The starting design was an antibody Fv directed at the ATP synthase epsilon chain of Coxiella burnetii.

Target sequence: MAKTMQLEIVSAEAAIFSGKVEMIVVTGGMGELGIYPGHRQLLTSLKPGQIKAILEGGKEEVFYMSGGMLEVQPEIVTILADTALRAVDLDEAAAISAKEEAERRLAKQKAGIEYSKAMTELAEAAAQLRAIQMLRKSAKKH

Starting design: VH: QVQLVQSGAEVKKPGASVKVSCKAFGYTFTKYLIHWVRQAPGQGLEWVGWIFPGRGMKNYAQKFQGRVTMTRDTSISTAYMELSRLRSDDTAVYYCARSKISNLAMDIWGQGTMVTVSS VL: DIQMTQSPSSVSASVGDRVTIACRASESVDDWLNWYQQRPGKAPQLLIYAASTLHSGVPSRFSGSGSGTDFTLTINSLQPEDFATYYCQQSLIMPFTFGGGTKLEIK

Predicted starting complex, target first:
């Protein structure tokens, strides 16, 4: 029987996931973090990215988050984000469209508030697309 | 407009507690973090901690753990910071400030509350 | 804790000058670096976040650069309202520490 820890994924608007997991991988612009039961305390900020959770029993769940914070305690891991969604709920066509629009705006602007907004939108759309790809890899293993 | 309005100045004796309030206007209080930051006279800024009013989640700088309590009342869009067992070196202006969870940039600040601890 | 060191601690300049302020982190904070302006007797105000992203409403004469451990705030063509104290802050690892501040004074 694999050890488990509690995972809580919470956005500003909703609780997205609450349950026992065997481990998680949090992937963003700074690379991957693997978190297992008994992991030392960690309090760090996260860029937009994906979360893969291995549930009790081995099933995989994939999530997107808009960026946020990761709090790790030995028996509970909490992710707090402005926006978080299960990858199954992401709209790939909308994410591709958002990415392309952000890229067009970045080609026009090199600085200022419009550049900053476009950079943020690009990071979010790219993270959504990575979460969708991760979901497809998990689904093919089943 | 978006603003944070804090309670008035406090004078306390060593060993007492102080509770500072921070009322939010013009935005959805439960969607942003509230940070507390203090500034001793003539000194720089020191981060105390944050609370997320939407869920009541909070985190304190280790230096204040055990002496600080952050709470909120969402029905009146108000955050609170209570600091106990006050010492003279707790004399400072205490600010509340909001940020998004995703960028942690404190874009709106309260006017500050002076807390003076003297015997 | 990540220590943030600002230099210089103070600088004298004239209206129209270009000023740079340095901020160094004791370990990498990637681009999790904010800049704040504090005028005398006032609360701080956000200038820049994510090392180089200008906050809404901040004049374009302000700019930020750097990543990792070394960061710079630049003010082109100083205006009278820019004479203030400037603070950097890292927001990667709690506690979210500030630099000691740089006071910009009129010459």
């Amino acid at each position: 029987m694999a050890k488990t820890m509690q995972l809580e994924i919470v956005s500003a608007e909703a609780a997205i996931f609450s349950g026992k997991v065997e481990m998680i991988v949090v992937t963003g612009g700074m690379g991957e973090l693997g978190i297992y039961p008994g992991h030392r305390q960690l309090l760090t900020s996260l860029k937009p990215g994906q979360i893969k959770a291995i549930l009790e029993g081995g099933k995989e769940e994939v999530f997107y988050m808009s960026g946020g914070m990761l709090e790790v305690q030995p028996e509970i891991v909490t992710i707090l984000a402005d926006t978080a969604l299960r990858a199954v709920d992401l709209d790939e066509a909308a994410a591709i469209s958002a990415k392309e629009e952000a890229e067009r705006r970045l080609a026009k602007q090199k600085a200022g508030i419009e550049y900053s907004k476009a950079m943020t939108e690009l990071a979010e759309a790219a993270a959504q697309l990575r979460a969708i790809q991760m979901l497809r890899k998990s689904a093919k293993k089943h | 407009q978006v603003q944070l309005v804090q309670s008035g100045a406090e004078v306390k004796k060593p060993g007492a507690s102080v509770k500072v309030s921070c009322k939010a206007f013009g935005y959805t209080f439960t969607k942003y973090l509230i940070h507390w930051v203090r500034q001793a006279p003539g000194q720089g800024l020191e981060w105390v901690g944050w609370i997320f009013p939407g869920r009541g989640m909070k985190n304190y700088a280790q230096k204040f753990q055990g002496r600080v309590t952050m709470t909120r009342d969402t029905s009146i869009s108000t955050a609170y910071m209570e600091l106990s067992r006050l010492r003279s070196d707790d004399t400072a202006v205490y600010y509340c400030a909001r940020s998004k969870i995703s960028n942690l940039a404190m874009d709106i600040w309260g006017q500050g509350t002076m807390v003076t601890v003297s015997s | 804790d990540i220590q943030m060191t600002q230099s210089p601690s103070s600088v004298s300049a004239s209206v129209g000058d270009r000023v740079t302020i340095a901020c160094r982190a004791s370990e990498s904070v990637d681009d999790w670096l904010n800049w704040y302006q504090q005028r005398p007797g006032k609360a701080p105000q956000l200038l820049i976040y994510a090392a180089s992203t200008l906050h809404s409403g901040v004049p374009s004469r302000f700019s930020g650069s750097g990543s990792g451990t070394d960061f710079t705030l630049t003010i082109n063509s100083l205006q009278p309202e820019d004479f203030a104290t400037y603070y950097c802050q890292q927001s990667l690892i709690m506690p979210f520490t500030f630099g000691g501040g740089t006071k910009l004074e009129i010459k």

All structures and effects on binding described here were a model's predictions, not measurements. Binder residues are marked HC (heavy chain) or LC (light chain) and numbered sequentially along each chain; unmarked residues belong to the target.

HC Leu33, Trp50, Phe52, Met57, Ile101 and Leu104 covered a hydrophobic patch around the target's Met69 and Leu80. Beside it, HC Ile101 and Ser102 in CDR-H3 hydrogen-bonded to Asp82, while HC Lys31 paired with Glu13. CDR-L3 lay along the target strand from Leu43 to Ser45, and LC Asp30 and Asp31 formed salt bridges with Lys47.

## Step 1: LC L92Y

LC Leu92 rested against Met30, and its backbone hydrogen-bonded to Thr44 and Ser45. The binder with LC L92Y was predicted to underperform the starting design. Tyrosine kept these contacts, so nothing local explained the loss, although HC Lys31 no longer touched Ala12.

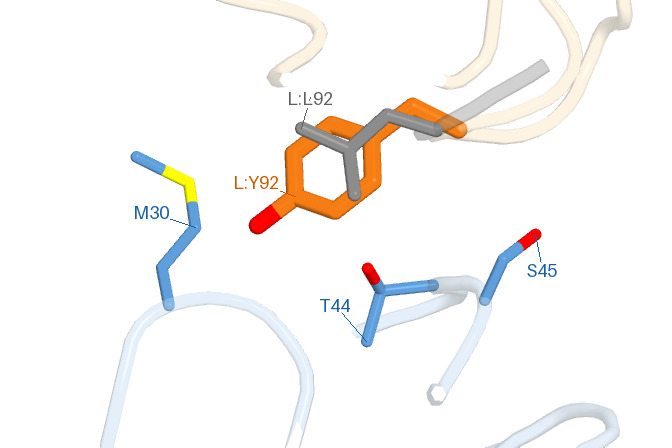
LC L92Y beside Met30, Thr44 and Ser45, with the old side chain gray, the new one orange and target residues blue. Throughout, dashed lines are the polar contacts of just the one model drawn; the discussion ignores those that don't recur across predictions.

## Step 2: HC N59S

HC Asn59, in CDR-H2, only grazed Leu43 and Glu71. Per the model, HC N59S probably lowered affinity. The shorter serine no longer reached Glu71, and LC Leu92 lost its bond to Thr44, perhaps loosening this edge of the interface.

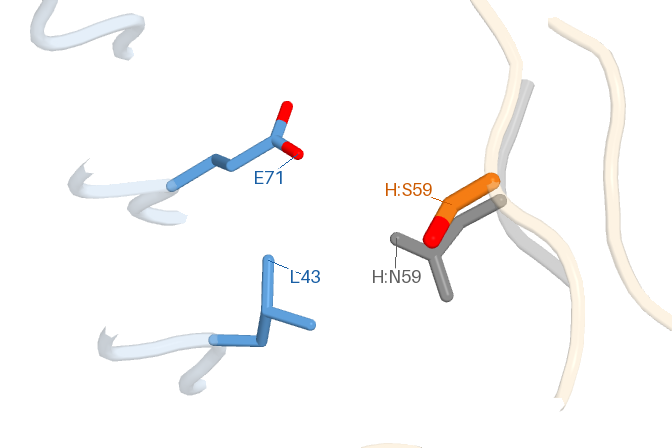
HC N59S with the target's Leu43 and Glu71.

## Step 3: HC K100R and LC L92Y

HC Lys100 scarcely reached Asp82, while LC Leu92 contacted Met30, Thr44 and Ser45. Following both replacements, the binder was expected to bind more weakly. Arginine gained a salt bridge with Asp82, and tyrosine preserved the old contacts. Having already lost alone, the tyrosine was the likelier cause.

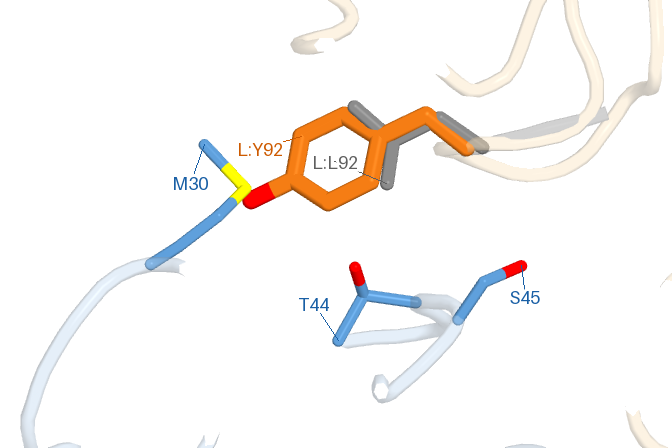
LC L92Y with the target's Met30, Thr44 and Ser45.

## Step 4: HC R55Y and HC S102R

HC Arg55 lay against Val10, Ala14 and Ala15, bonding to the Ala14 backbone. HC Ser102 touched Gly67 and held Asp82 through both backbone and hydroxyl. On this prediction, the pair would have made binding far weaker. The model could not place the binder reliably, leaving no new contacts to interpret. Crowding by arginine in the serine's place was one possibility.

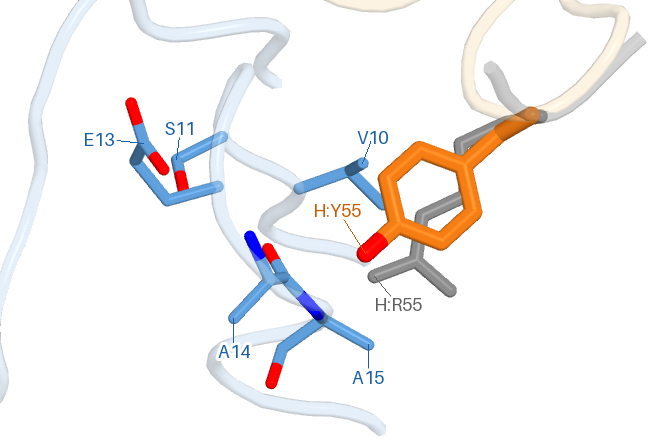
HC R55Y with the target's Val10, Ser11, Glu13, Ala14 and Ala15.

## Step 5: LC D30L and LC W32Q

In CDR-L1, LC Asp30 paired with Lys47, and LC Trp32 covered Ser45, Leu46 and Lys47. Against the current lead, still the starting design, these replacements likely lost on predicted binding. Leucine reached Met30 but gave up the salt bridge, while glutamine merely brushed Ser45 and Lys47. Losing the charge, the aromatic surface or both could have been responsible.

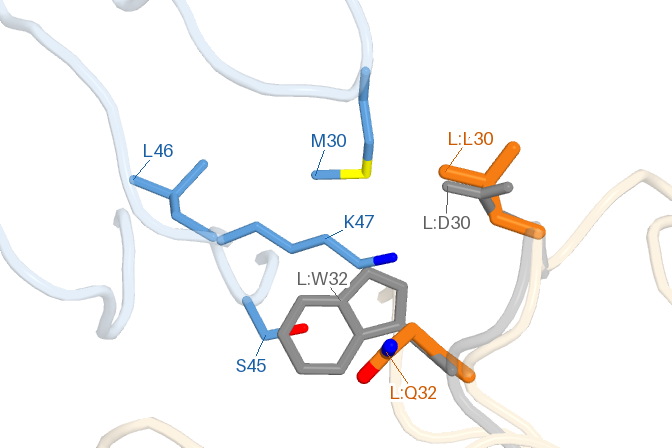
LC D30L and W32Q with the target's Met30 and Ser45 to Lys47.

## Step 6: HC M57K and LC T53K

HC Met57 touched Leu80, and LC Thr53, in CDR-L2, met Ser116 on a target helix. The binder with both lysines was predicted to outbind the starting design, and it became the current lead.

HC Lys57 formed a salt bridge with Glu71 and lay against Thr78. LC Lys53 stretched along Ser116 and Met119 to hydrogen-bond with Thr120, while LC Leu54 gained contacts with Ile113 and Ser116. Lysine's long stem and charged tip plausibly suited both sites, but this step could not apportion the gain.

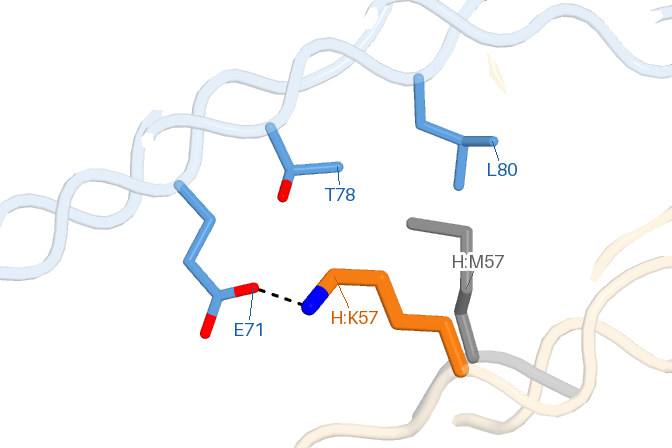
HC M57K with the target's Glu71, Thr78 and Leu80.

## Step 7: LC W32F

LC Trp32 spanned the target from Ser45 to Lys47. Per the model, LC W32F probably did not alter affinity, and it was not adopted. Phenylalanine covered the same residues, suggesting that a smaller aromatic ring sufficed.

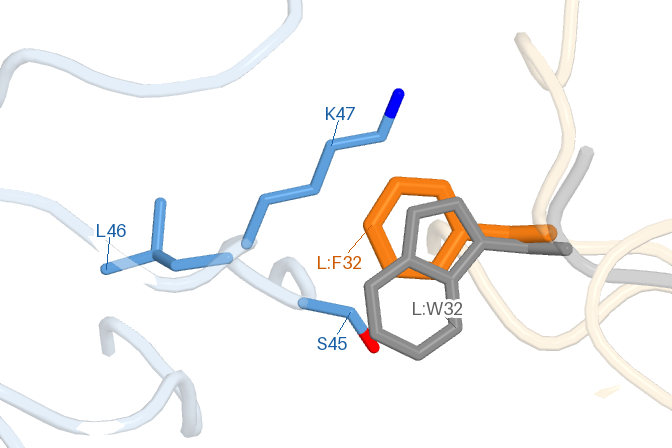
LC W32F with the target's Ser45, Leu46 and Lys47.

## Step 8: HC K100R and LC H55R

HC Lys100 and LC His55 made only glancing contact with Asp82 and Ile113, respectively. Following these replacements, the binder was predicted to bind about as strongly as before, and neither was kept. HC Arg100 again paired with Asp82, while LC Arg55 remained marginal. Salt bridges often return little more than the cost of stripping water from their charges, which may have applied here.

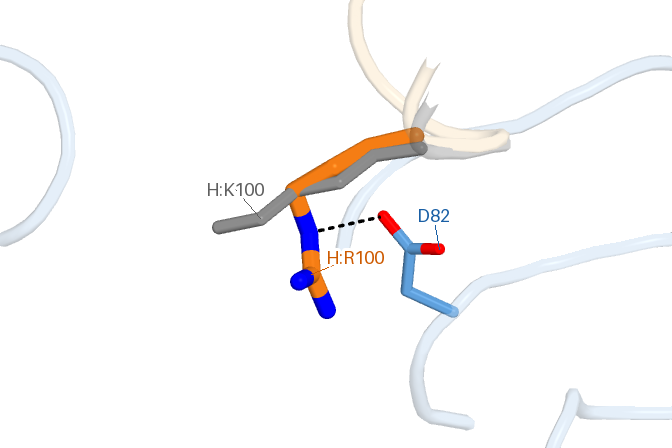
HC K100R with the target's Asp82.

## Step 9: HC N59H and HC S102K

HC Asn59 skimmed Leu43 and Glu71, and HC Ser102 hydrogen-bonded to Asp82. On this prediction, replacing both would have weakened binding. Histidine sat more fully against its neighbors, and lysine found a salt bridge with Glu124. However, HC positions 101 and 102 lost their hydrogen bonds to Asp82, which probably outweighed those gains.

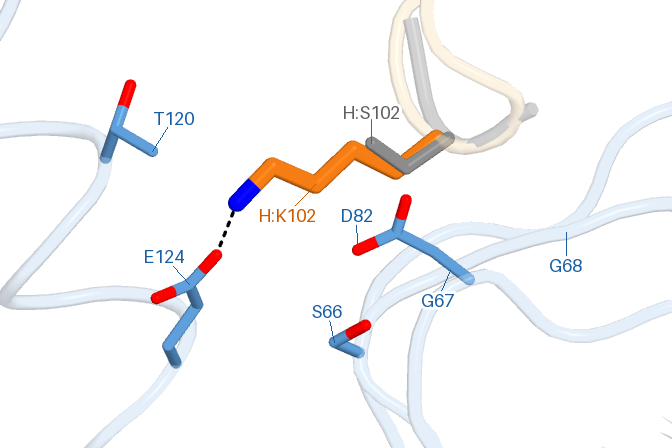
HC S102K with the target's Ser66 to Gly68, Asp82, Thr120 and Glu124.

## Step 10: LC W32F and LC L92Y

LC Trp32 covered Ser45 to Lys47, and the LC Leu92 backbone bonded to Ser45. Against the current lead, the combination likely won on predicted binding, and both replacements were carried forward.

Phenylalanine kept the packing, and the tyrosine backbone bonded to Thr44 as well as Ser45. LC Met94 gained a backbone bond with Leu43, as it had with LC W32F alone. Separately, phenylalanine had tied and tyrosine had lost, albeit on an earlier lead. The smaller ring may have made room for tyrosine, though the contacts did not establish this.

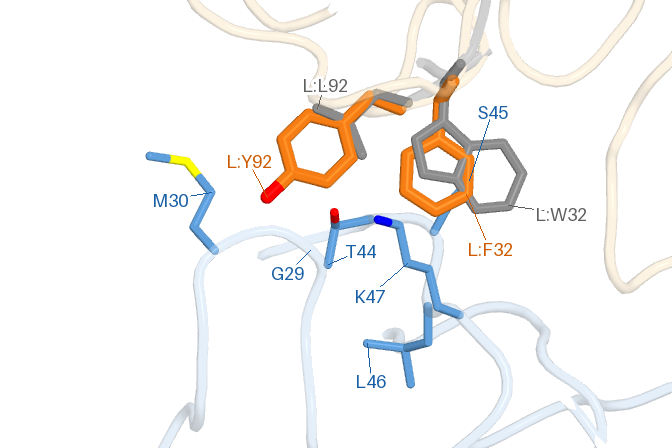
LC W32F and L92Y with the target's Gly29, Met30 and Thr44 to Lys47.

## Step 11: HC R55M

In the current lead, HC Arg55 rested on Val10. The binder with HC R55M was predicted to match that lead, so arginine stayed. Methionine made the same contact, suggesting that charge mattered little here.

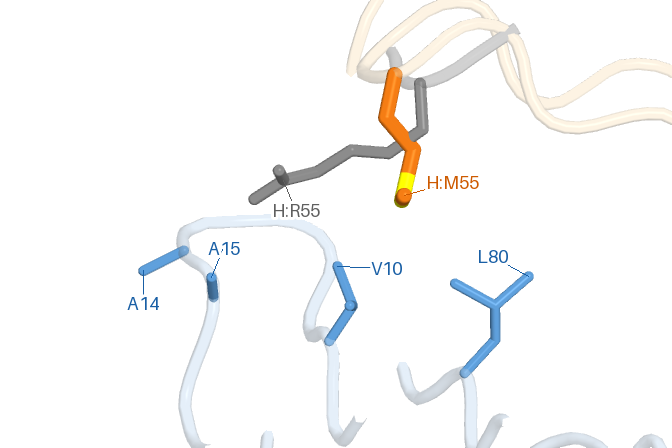
HC R55M with the target's Val10, Ala14, Ala15 and Leu80.

## Step 12: HC K100Y and HC S102T

HC Lys100 lay at the fringe of Asp82, to which HC Ser102 was hydrogen-bonded. Per the model, the pair probably lowered affinity sharply. Tyrosine found no stable partner. Threonine touched Ser66, Gly67 and Asp82, but the hydrogen bonds from HC positions 101 and 102 to Asp82 disappeared. Its extra methyl group may have displaced the loop, although tyrosine could also have contributed.

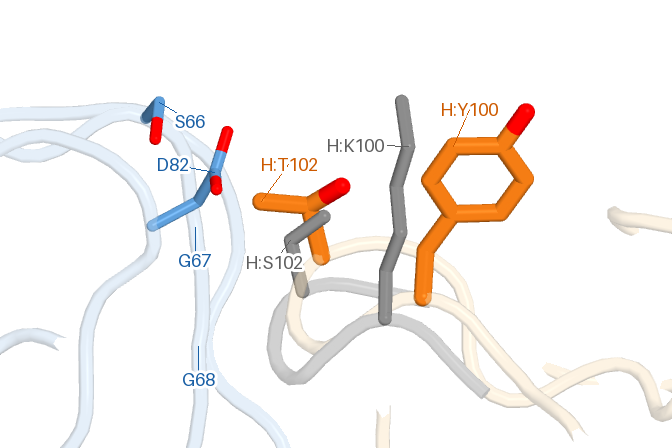
HC K100Y and S102T with the target's Ser66 to Gly68 and Asp82.

## Step 13: HC L104Q

HC Leu104, in CDR-H3, leaned on Met69. Following HC L104Q, the binder was predicted to bind more strongly and became the current lead. Glutamine also leaned on Met69 and showed no new hydrogen bond to the target, so the contacts left the gain unexplained.

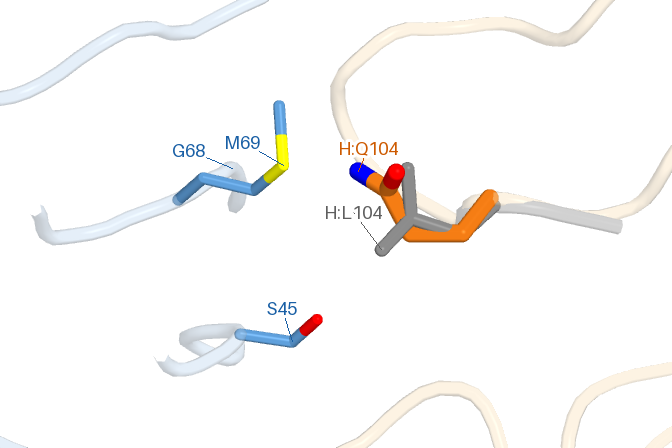
HC L104Q with the target's Ser45, Gly68 and Met69.

## Step 14: HC W50V and HC I101H

HC Trp50 covered Met69, while HC Ile101 nestled among Ala12, Leu80, Ala81 and Asp82. On this prediction, the replacements would have made binding weaker. Valine made no lasting contact, and histidine added a hydrogen bond to Asp82 but left Ala12. Poorer coverage of the hydrophobic patch was a plausible cause.

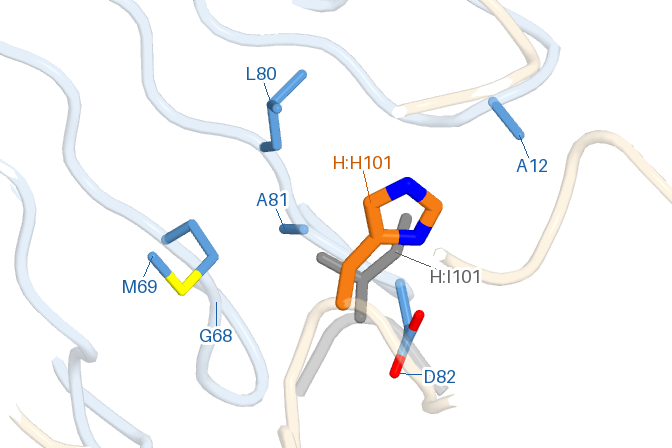
HC I101H with the target's Ala12, Gly68, Met69 and Leu80 to Asp82.

## Step 15: HC I101S and HC S102Y

HC Ile101 supplied nonpolar packing beside Asp82, and HC Ser102 bonded to that aspartate. Against the current lead, this pair likely lost heavily on predicted binding. HC Ser101 bonded to the Asp82 backbone but surrendered the packing. HC Tyr102 touched Gly67, Asp82 and Thr120 without the former hydrogen bonds, and LC Lys53 lost its hold on Ser116 and Thr120. The site apparently preferred the larger residue first and the smaller one second.

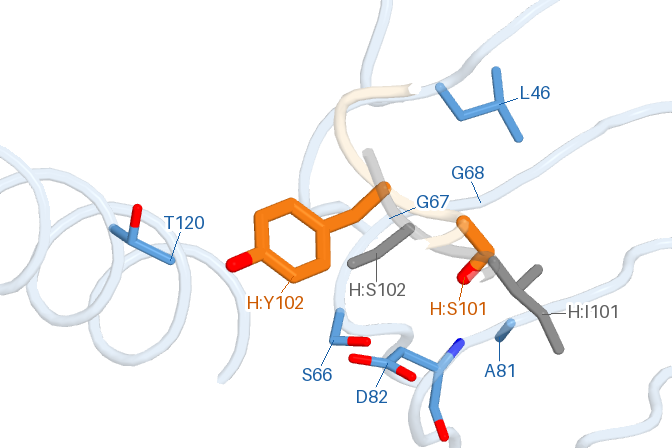
HC I101S and S102Y with target residues including Gly67, Ala81, Asp82 and Thr120.

## Step 16: HC K57M

HC Lys57 paired with Glu71 and touched Thr78. The binder with methionine restored was predicted to match the current lead, and lysine was retained. Methionine settled against Val10 and Leu80, perhaps compensating for the lost salt bridge. The tie hinted that LC T53K had supplied much of the gain in step 6, although the surrounding design had since changed.

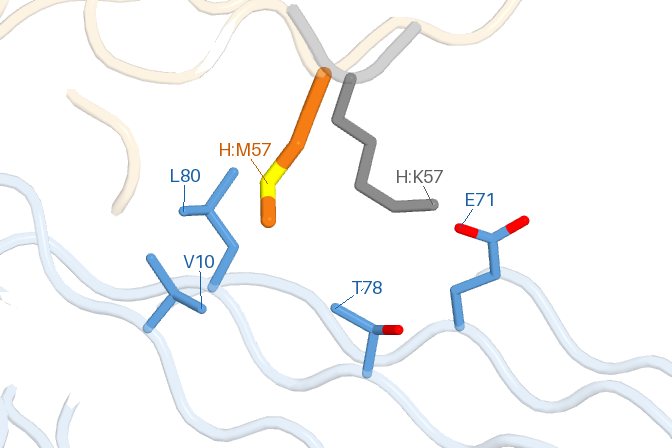
HC K57M with the target's Val10, Glu71, Thr78 and Leu80.

## The resulting design

The best design emerged from step 13 and carried HC M57K and L104Q with LC W32F, T53K and L92Y. It was predicted to bind far better than the start, with a confidently modelled interface.

Final design: VH: QVQLVQSGAEVKKPGASVKVSCKAFGYTFTKYLIHWVRQAPGQGLEWVGWIFPGRGKKNYAQKFQGRVTMTRDTSISTAYMELSRLRSDDTAVYYCARSKISNQAMDIWGQGTMVTVSS VL: DIQMTQSPSSVSASVGDRVTIACRASESVDDFLNWYQQRPGKAPQLLIYAASKLHSGVPSRFSGSGSGTDFTLTINSLQPEDFATYYCQQSYIMPFTFGGGTKLEIK

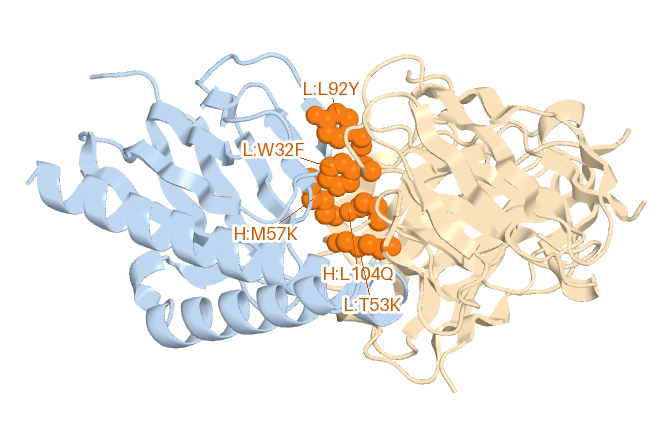
The whole final complex, with the target pale blue, the binder pale orange and side chains that differ from the start as orange spheres.

The predictions favored a binder that held Asp82 with a hydrophobic HC Ile101 followed by a small, hydrogen-bonding HC Ser102. Around Met69 and Leu80, the best design kept aromatic cover from HC Trp50 and Phe52, with glutamine preferred to leucine at HC 104. The favored light chain offered acidic residues to Lys47, backbone bonds to the Leu43 to Ser45 strand, LC Phe32 together with LC Tyr92, and probably benefited from LC Lys53 reaching the helix. HC 55 and 57 each tolerated a long basic residue or methionine.

The predictions disfavored serine at HC 59, tyrosine at LC 92 alongside LC Trp32, and paired replacements that removed the ring at HC 50 or LC 32. Above all, every variant that enlarged HC Ser102 lost, though each carried a second replacement. New contacts nearby never appeared to repay giving up the hydrogen bonds to Asp82.